Designing a minibinder for SH3 domain-binding glutamic acid-rich-like protein

A loop leucine stands out at this site on SH3 domain-binding glutamic acid-rich-like protein, an oily side chain among small and polar neighbours. Facing it is a helical minibinder of 84 residues.

Target: MSGKITVYISNLASNIETRKHQMRIQDVLSGSQFDFDVVDVSASKDKLAKMRDIVGDAKALAPQIAHGDVYCGNYEAFEEAVECKSLNEFLKNSA

Starting binder: SLLMKYIQQIIDHYQLAKRVVDELDDPLLDHLVKDHRDTFRFFKKIVKEKGGKASLFERAQMIEAYLVHKFLLKAKKEREAANQ

Here is the predicted structure of the unmutated complex.
């Protein structure tokens, strides 16, 4: 499966915990070798719908991580992958 | 200054809400109304308990959440009225 790692966020989210989780994901990936995009689902119905289609949950909320159209996981799964040093496998990266 | 940075953050968040509100479907709009309401109540309690010792950050978060809550709630009510 080709495509870019995408972090889906909501810039309109007000909840402090959600904001912290979104920043944490971006900080970790920015410090890594992985190339990624950030997509704000609050800015477009189409982007929100795409995130939800990838997750497979019509009620899913940011943050979510995907690689192309393949769902990687949410914040909890991401943080566990970081802690276990399995981020490459989490991101579905063949390298 | 730190005060001006927090004022600008409040303005930016409010302007974002204004720019994107029409792209929010009804369930998401309702969720965000509640999200900002709950954030406001959270920081209001902190500010009330600490009084003059409440930080600039805590006060700014309270104001930001309040203003955006009021805007989103007004938008929700207007949309409901238009649908009747």
């Amino acid at each position: 499966m080709s495509g870019k790692i995408t972090v889906y966020i909501s810039n309109l989210a007000s909840n402090i915990e959600t904001r912290k989780h979104q920043m944490r994901i971006q900080d970790v990936l920015s410090g890594s070798q992985f190339d990624f995009d950030v997509v704000d689902v609050s800015a477009s119905k189409d982007k929100l719908a795409k995130m939800r289609d990838i997750v497979g949950d019509a009620k899913a909320l940011a943050p979510q991580i995907a690689h192309g159209d393949v769902y990687c996981g949410n914040y909890e799964a991401f943080e566990e992958a970081v802690e276990c040093k399995s981020l490459n496998e989490f991101l579905k990266n063949s390298a | 200054s730190l005060l001006m940075k927090y004022i600008q953050q409040i303005i930016d968040h409010y302007q974002l809400a204004k720019r994107v509100v029409d792209e929010l479907d009804d369930p998401l709009l309702d969720h965000l109304v509640k999200d900002h309401r709950d954030t406001f109540r959270f920081f209001k309690k902190i500010v009330k308990e600490k009084g003059g010792k409440a930080s600039l950050f805590e006060r700014a978060q309270m104001i930001e959440a309040y203003l955006v809550h009021k805007f989103l709630l007004k938008a929700k009510k207007e949309r409901e009225a238009a649908n009747q």

That leucine, target L12, initially touches binder H13, L16, L24, L32 and H36. Each trial makes replacements in the parent, the best design so far. All structures and outcomes here are computed, with no binding measurements behind them.

Trial 1. What does T39→S do in the binder's second helix, where threonine touches and hydrogen-bonds to target S14? Result: The design is predicted to bind much more tightly and becomes the parent. Serine keeps both contacts and adds a hydrogen bond to the S14 backbone. Shedding a methyl group probably lets the hydroxyl sit better against the loop.

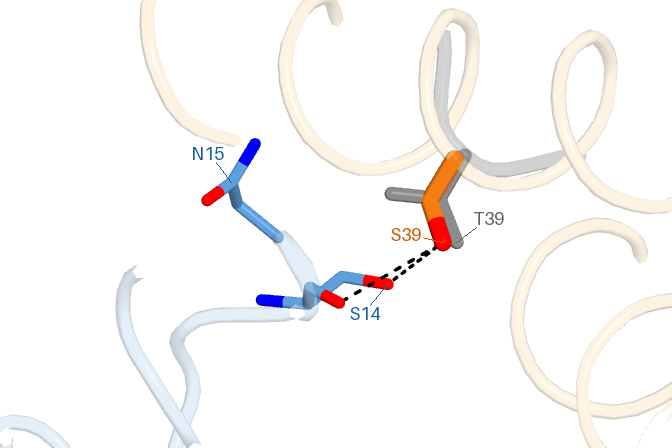
T39→S, with the old side chain gray, the new one orange, and target S14 and N15 blue. Throughout, dashed lines are the polar contacts of just the one model drawn; only those that persist from model to model count as bonds in the text.

Trial 2. Binder L32, on the same helix, rests against target L12. How does L32→W fare? Result: Tighter binding is predicted, and the replacement is kept. Tryptophan spans target S10, L12 and A13, while binder H13 gains a hydrogen bond to the L12 backbone. Broader coverage of the loop seems to outweigh binder V20 losing touch with target A43.

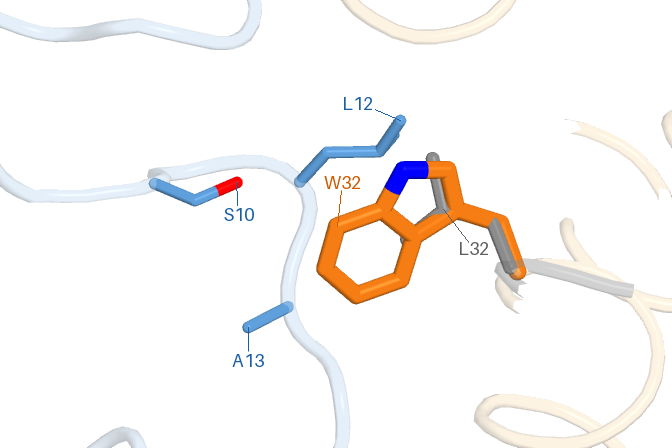
L32→W beside target S10, L12 and A13.

Trial 3. In the first helix, binder H13 touches target L12 and hydrogen-bonds to its backbone and to target R19. What follows from H13→Q? Result: Predicted binding is about the same, so the parent stays. Glutamine trades those contacts for a hydrogen bond to the backbone of target N11, which may compensate.

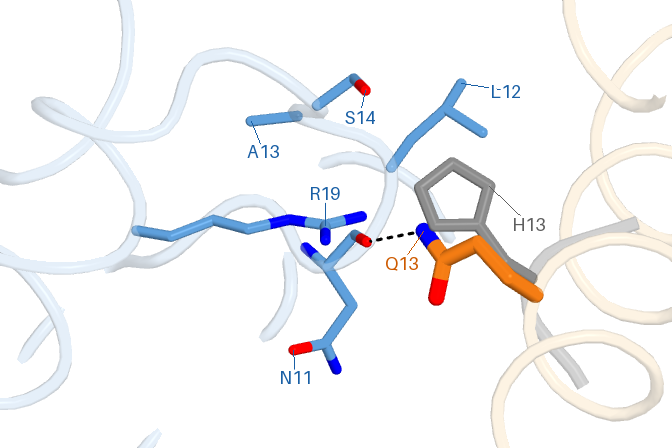
H13→Q with target N11 through S14 and R19.

Trial 4. Binder H13 and third-helix Q61 hydrogen-bond to target R19, and binder E64 forms a salt bridge with it. What about H13→E + Q61→E + E64→W? Result: This variant is predicted to bind much more weakly. Both new glutamates form salt bridges with R19, and tryptophan lies against target S14 and R19. However, binder positions 13 and 16 lose target L12, a possible cost that cannot be assigned to one replacement.

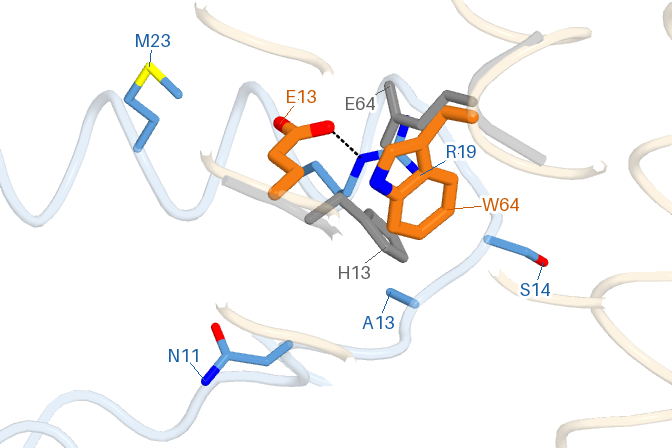
H13→E + E64→W near target S14 and R19, with the old binder laid onto the new pose.

Trial 5. Binder D35, in the second helix, touches target S14 and hydrogen-bonds to the backbone of S14 and N15. What happens with D35→Y? Result: Far weaker binding is predicted. The variant has no reliable placement, so its contacts are unknown. A bulky tyrosine probably cannot reproduce the way a short carboxylate accepts backbone hydrogen bonds.

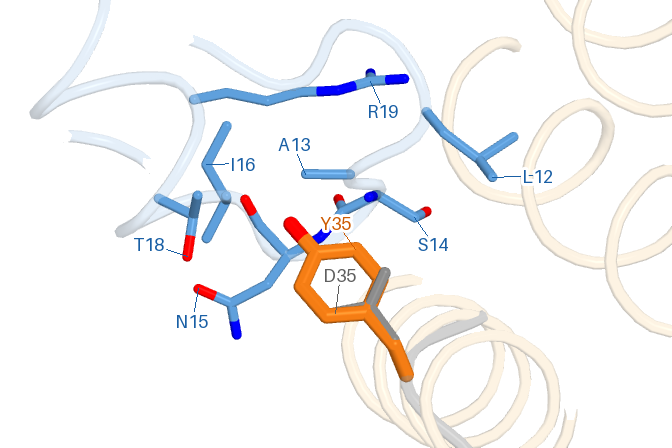
D35→Y laid onto the parent's pose, near target S14, N15 and I16.

Trial 6. Binder L28, also in the second helix, only grazes target L48, R52 and L61. How does L28→E compare? Result: The design is predicted to bind much more weakly, and its position on the target is uncertain. Placing a charge near two leucines may be costly despite the nearby arginine, but such faint contacts hardly explain so large a drop.

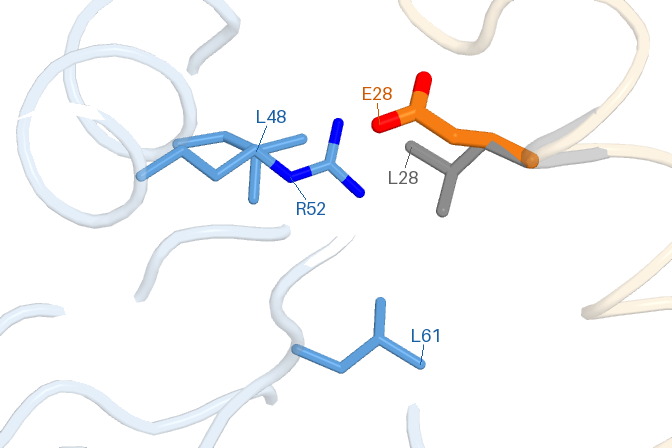
L28→E laid onto the parent's pose, with target L48, R52 and L61.

Trial 7. Binder H13, L16 and W32 surround target L12, with L16 also touching target N11. What comes of H13→R + L16→E + W32→F? Result: Predicted binding weakens sharply. Arginine hydrogen-bonds to the loop backbone but sits near target R19, glutamate leaves L12 and lies near target D40, and phenylalanine exchanges target S10 for S42. Like-charge repulsion and lost packing could both contribute.

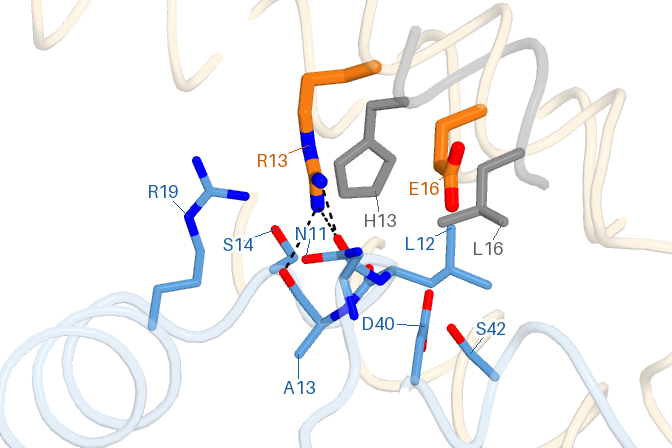
H13→R + L16→E among target N11, L12, R19 and D40.

Trial 8. Binder V20 touches target S42, L28 skims the patch around target L48, and E64 pairs with target R19. Where does V20→A + L28→F + E64→Y lead? Result: The combination is predicted to bind far more weakly. Alanine meets target A43 and phenylalanine meets target L48 and L61, but tyrosine finds no lasting partner. R19 loses its salt bridge and its hydrogen bonds to binder H13 and Q61, which may outweigh the new packing.

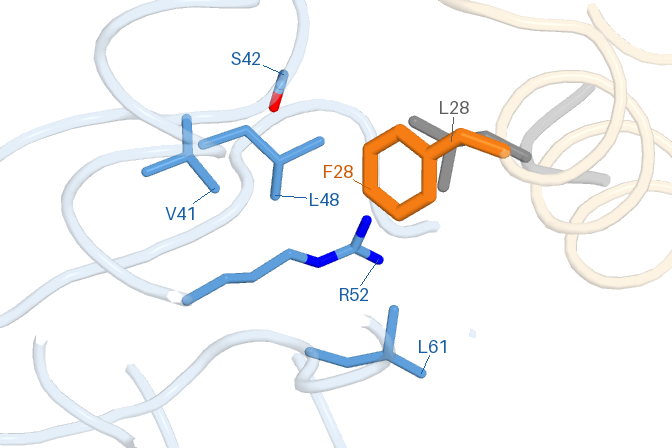
L28→F facing target L48, R52 and L61.

Trial 9. What if D35→L puts a side chain of similar size in place of the aspartate that bonds to the backbone of target S14 and N15? Result: Binding is predicted to be much weaker, with no dependable pose. Since leucine and tyrosine both fare poorly, the missing carboxylate is a likelier cause than bulk alone.

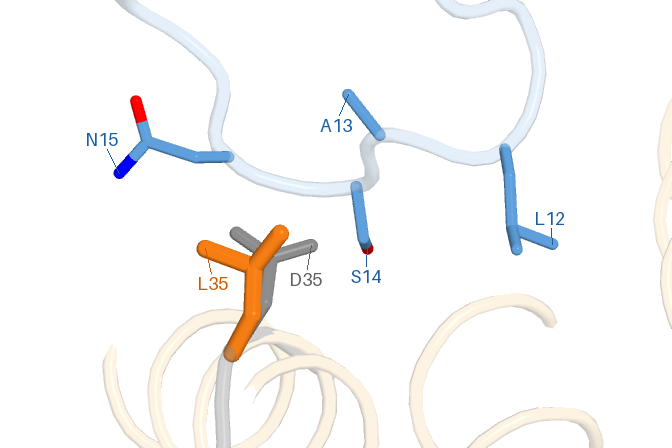
D35→L laid onto the parent's pose, beside target L12 through N15.

Trial 10. Binder F43, in the second helix, leans on target I16. Does F43→W change anything? Result: Predicted affinity is essentially level, and the parent is retained. Tryptophan also contacts I16, so the larger ring apparently adds little. Elsewhere, binder D35 gains a hydrogen bond to target N15, while Q61 loses its bond to target R19.

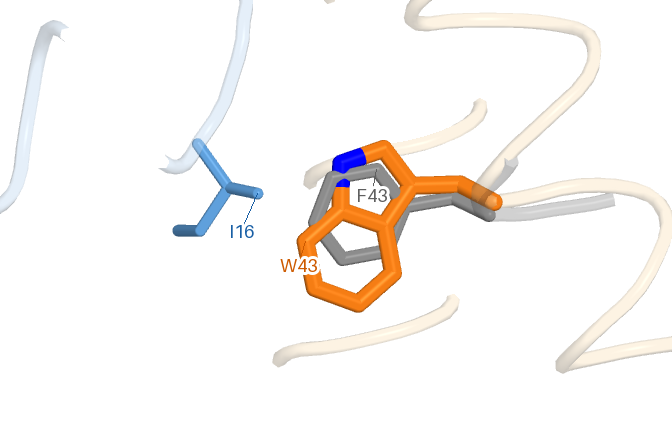
F43→W next to target I16.

Trial 11. In the third helix, binder F57 just brushes target I16. What is the effect of F57→Y? Result: The variant is predicted to bind about as tightly as the parent and is not adopted. Tyrosine remains at the fringe. Binder F43 loses target I16 and Q61 loses target R19, suggesting that neither contact is essential.

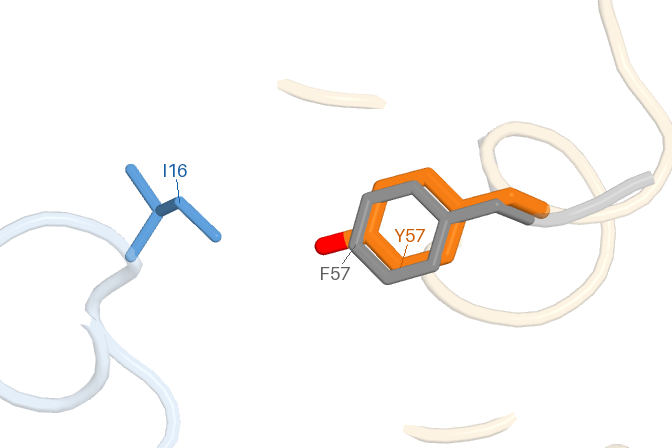
F57→Y near target I16.

Trial 12. How does H13→R behave alone, replacing the histidine that links target L12 and R19? Result: Little changes in predicted binding, and the parent stands. Arginine hydrogen-bonds to the backbone of target N11, perhaps offsetting its closeness to positively charged R19. The loss in trial 7 therefore probably involved the other replacements, alone or combined with this one.

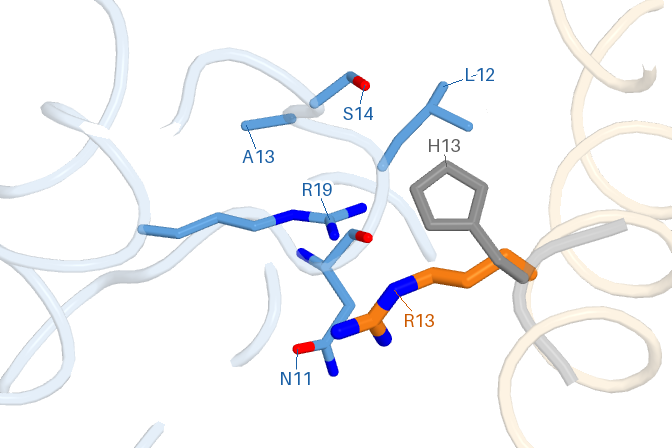
H13→R alongside target N11 through S14 and R19.

Trial 13. Along the first helix, binder H13 and L16 contact target L12, and V20 contacts target S42. What does H13→Y + L16→N + V20→L bring? Result: The binder is predicted to bind much more weakly, and its pose shifts. Tyrosine and asparagine meet target A43, asparagine bonds to the S42 backbone, and the new leucine reaches L12. Binder H31 and W32 lose target L61 and S10 respectively, so reshaping one helix appears to unsettle its neighbour.

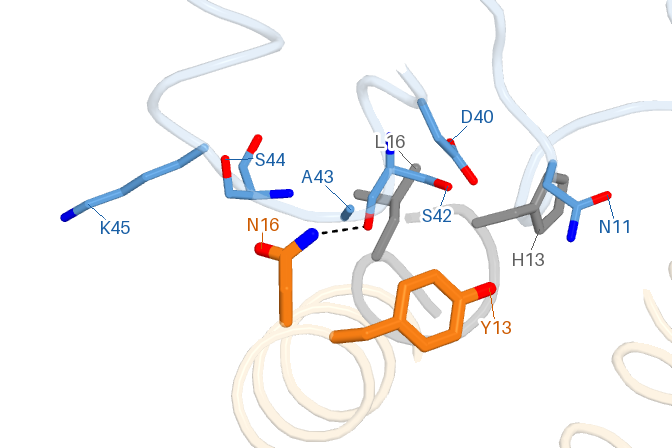
H13→Y + L16→N near target S42 and A43, with the old binder laid onto the new pose.

Trial 14. Binder H36, in the second helix, sits against target L12 and S14 and hydrogen-bonds to the L12 backbone. How does H36→M turn out? Result: A large loss of affinity is predicted. The binder adopts a different pose, with methionine against target R19. Histidine's combination of a flat ring and a hydrogen bond likely helps hold the loop in register.

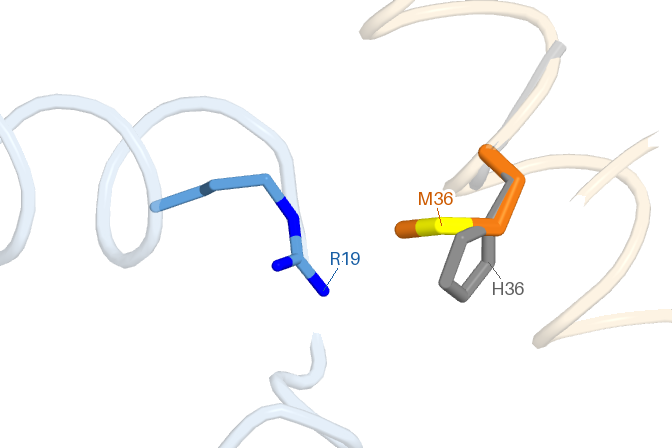
H36→M and target R19, with the old binder laid onto the new pose.

Trial 15. Binder H13 and L16 press against target L12, which A17 scarcely reaches. What happens with H13→Q + L16→Y + A17→I? Result: This design is predicted to bind far more weakly. Glutamine bonds to the backbone of target N11, tyrosine and isoleucine touch L12, and tyrosine bonds to target D40. Yet binder E23, H31 and W32 lose target K45, L61 and S10 respectively. H13→Q alone was neutral, so crowding by the two larger side chains is plausible.

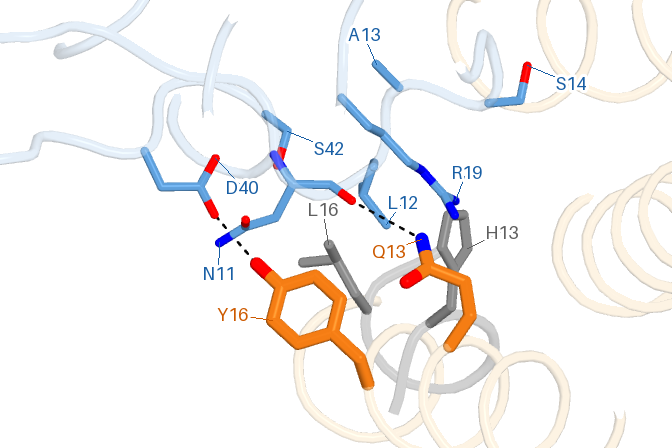
H13→Q + L16→Y with target N11, L12 and D40.

Trial 16. Binder V20 touches target S42, E23 hydrogen-bonds to the backbone of target K45, and F43 contacts target I16. How does V20→S + E23→Q + F43→Y fare? Result: It is predicted to bind more tightly and becomes the parent. Serine bonds to the S42 backbone and touches target A43, glutamine keeps the K45 bond while contacting target A43 and S44, and tyrosine only grazes I16. A better polar match to this second loop may explain the gain, though no replacement was tested alone.

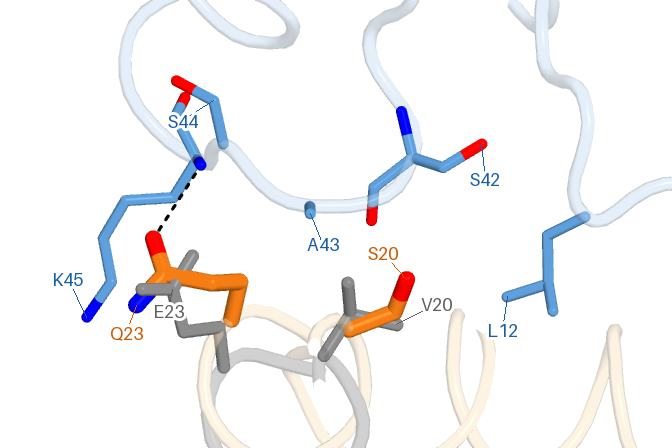
V20→S + E23→Q beside target L12 and S42 through K45.

The best design carries V20→S + E23→Q + L32→W + T39→S + F43→Y and is predicted to bind much more tightly than the starting binder.

Final binder: SLLMKYIQQIIDHYQLAKRSVDQLDDPLLDHWVKDHRDSFRFYKKIVKEKGGKASLFERAQMIEAYLVHKFLLKAKKEREAANQ

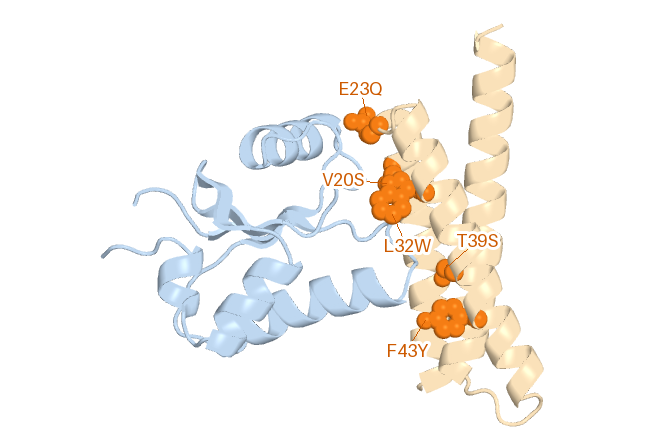
The final complex, with the target pale blue, the binder pale orange, and side chains that differ from the start as orange spheres.

The predictions favor a binder that surrounds target L12 and hydrogen-bonds to the backbone around it. On the binder's second helix, that means a broad aromatic at 32, aspartate at 35, histidine at 36 and a small serine at 39. On the first, the favored design keeps L16 against target L12 and offers neutral polar side chains at 20 and 23 to the target's S42–K45 loop. It also retains binder E64 opposite target R19, although the evidence for 16, 20, 23 and 64 comes only from combined replacements.

Binder position 13 tolerates glutamine or arginine, and 43 and 57 accept the other aromatics tried. The predictions argue against removing the backbone-binding groups at 35 or 36, placing a negative charge at 28 and, more tentatively, crowding target L12 or setting an acid beside target D40.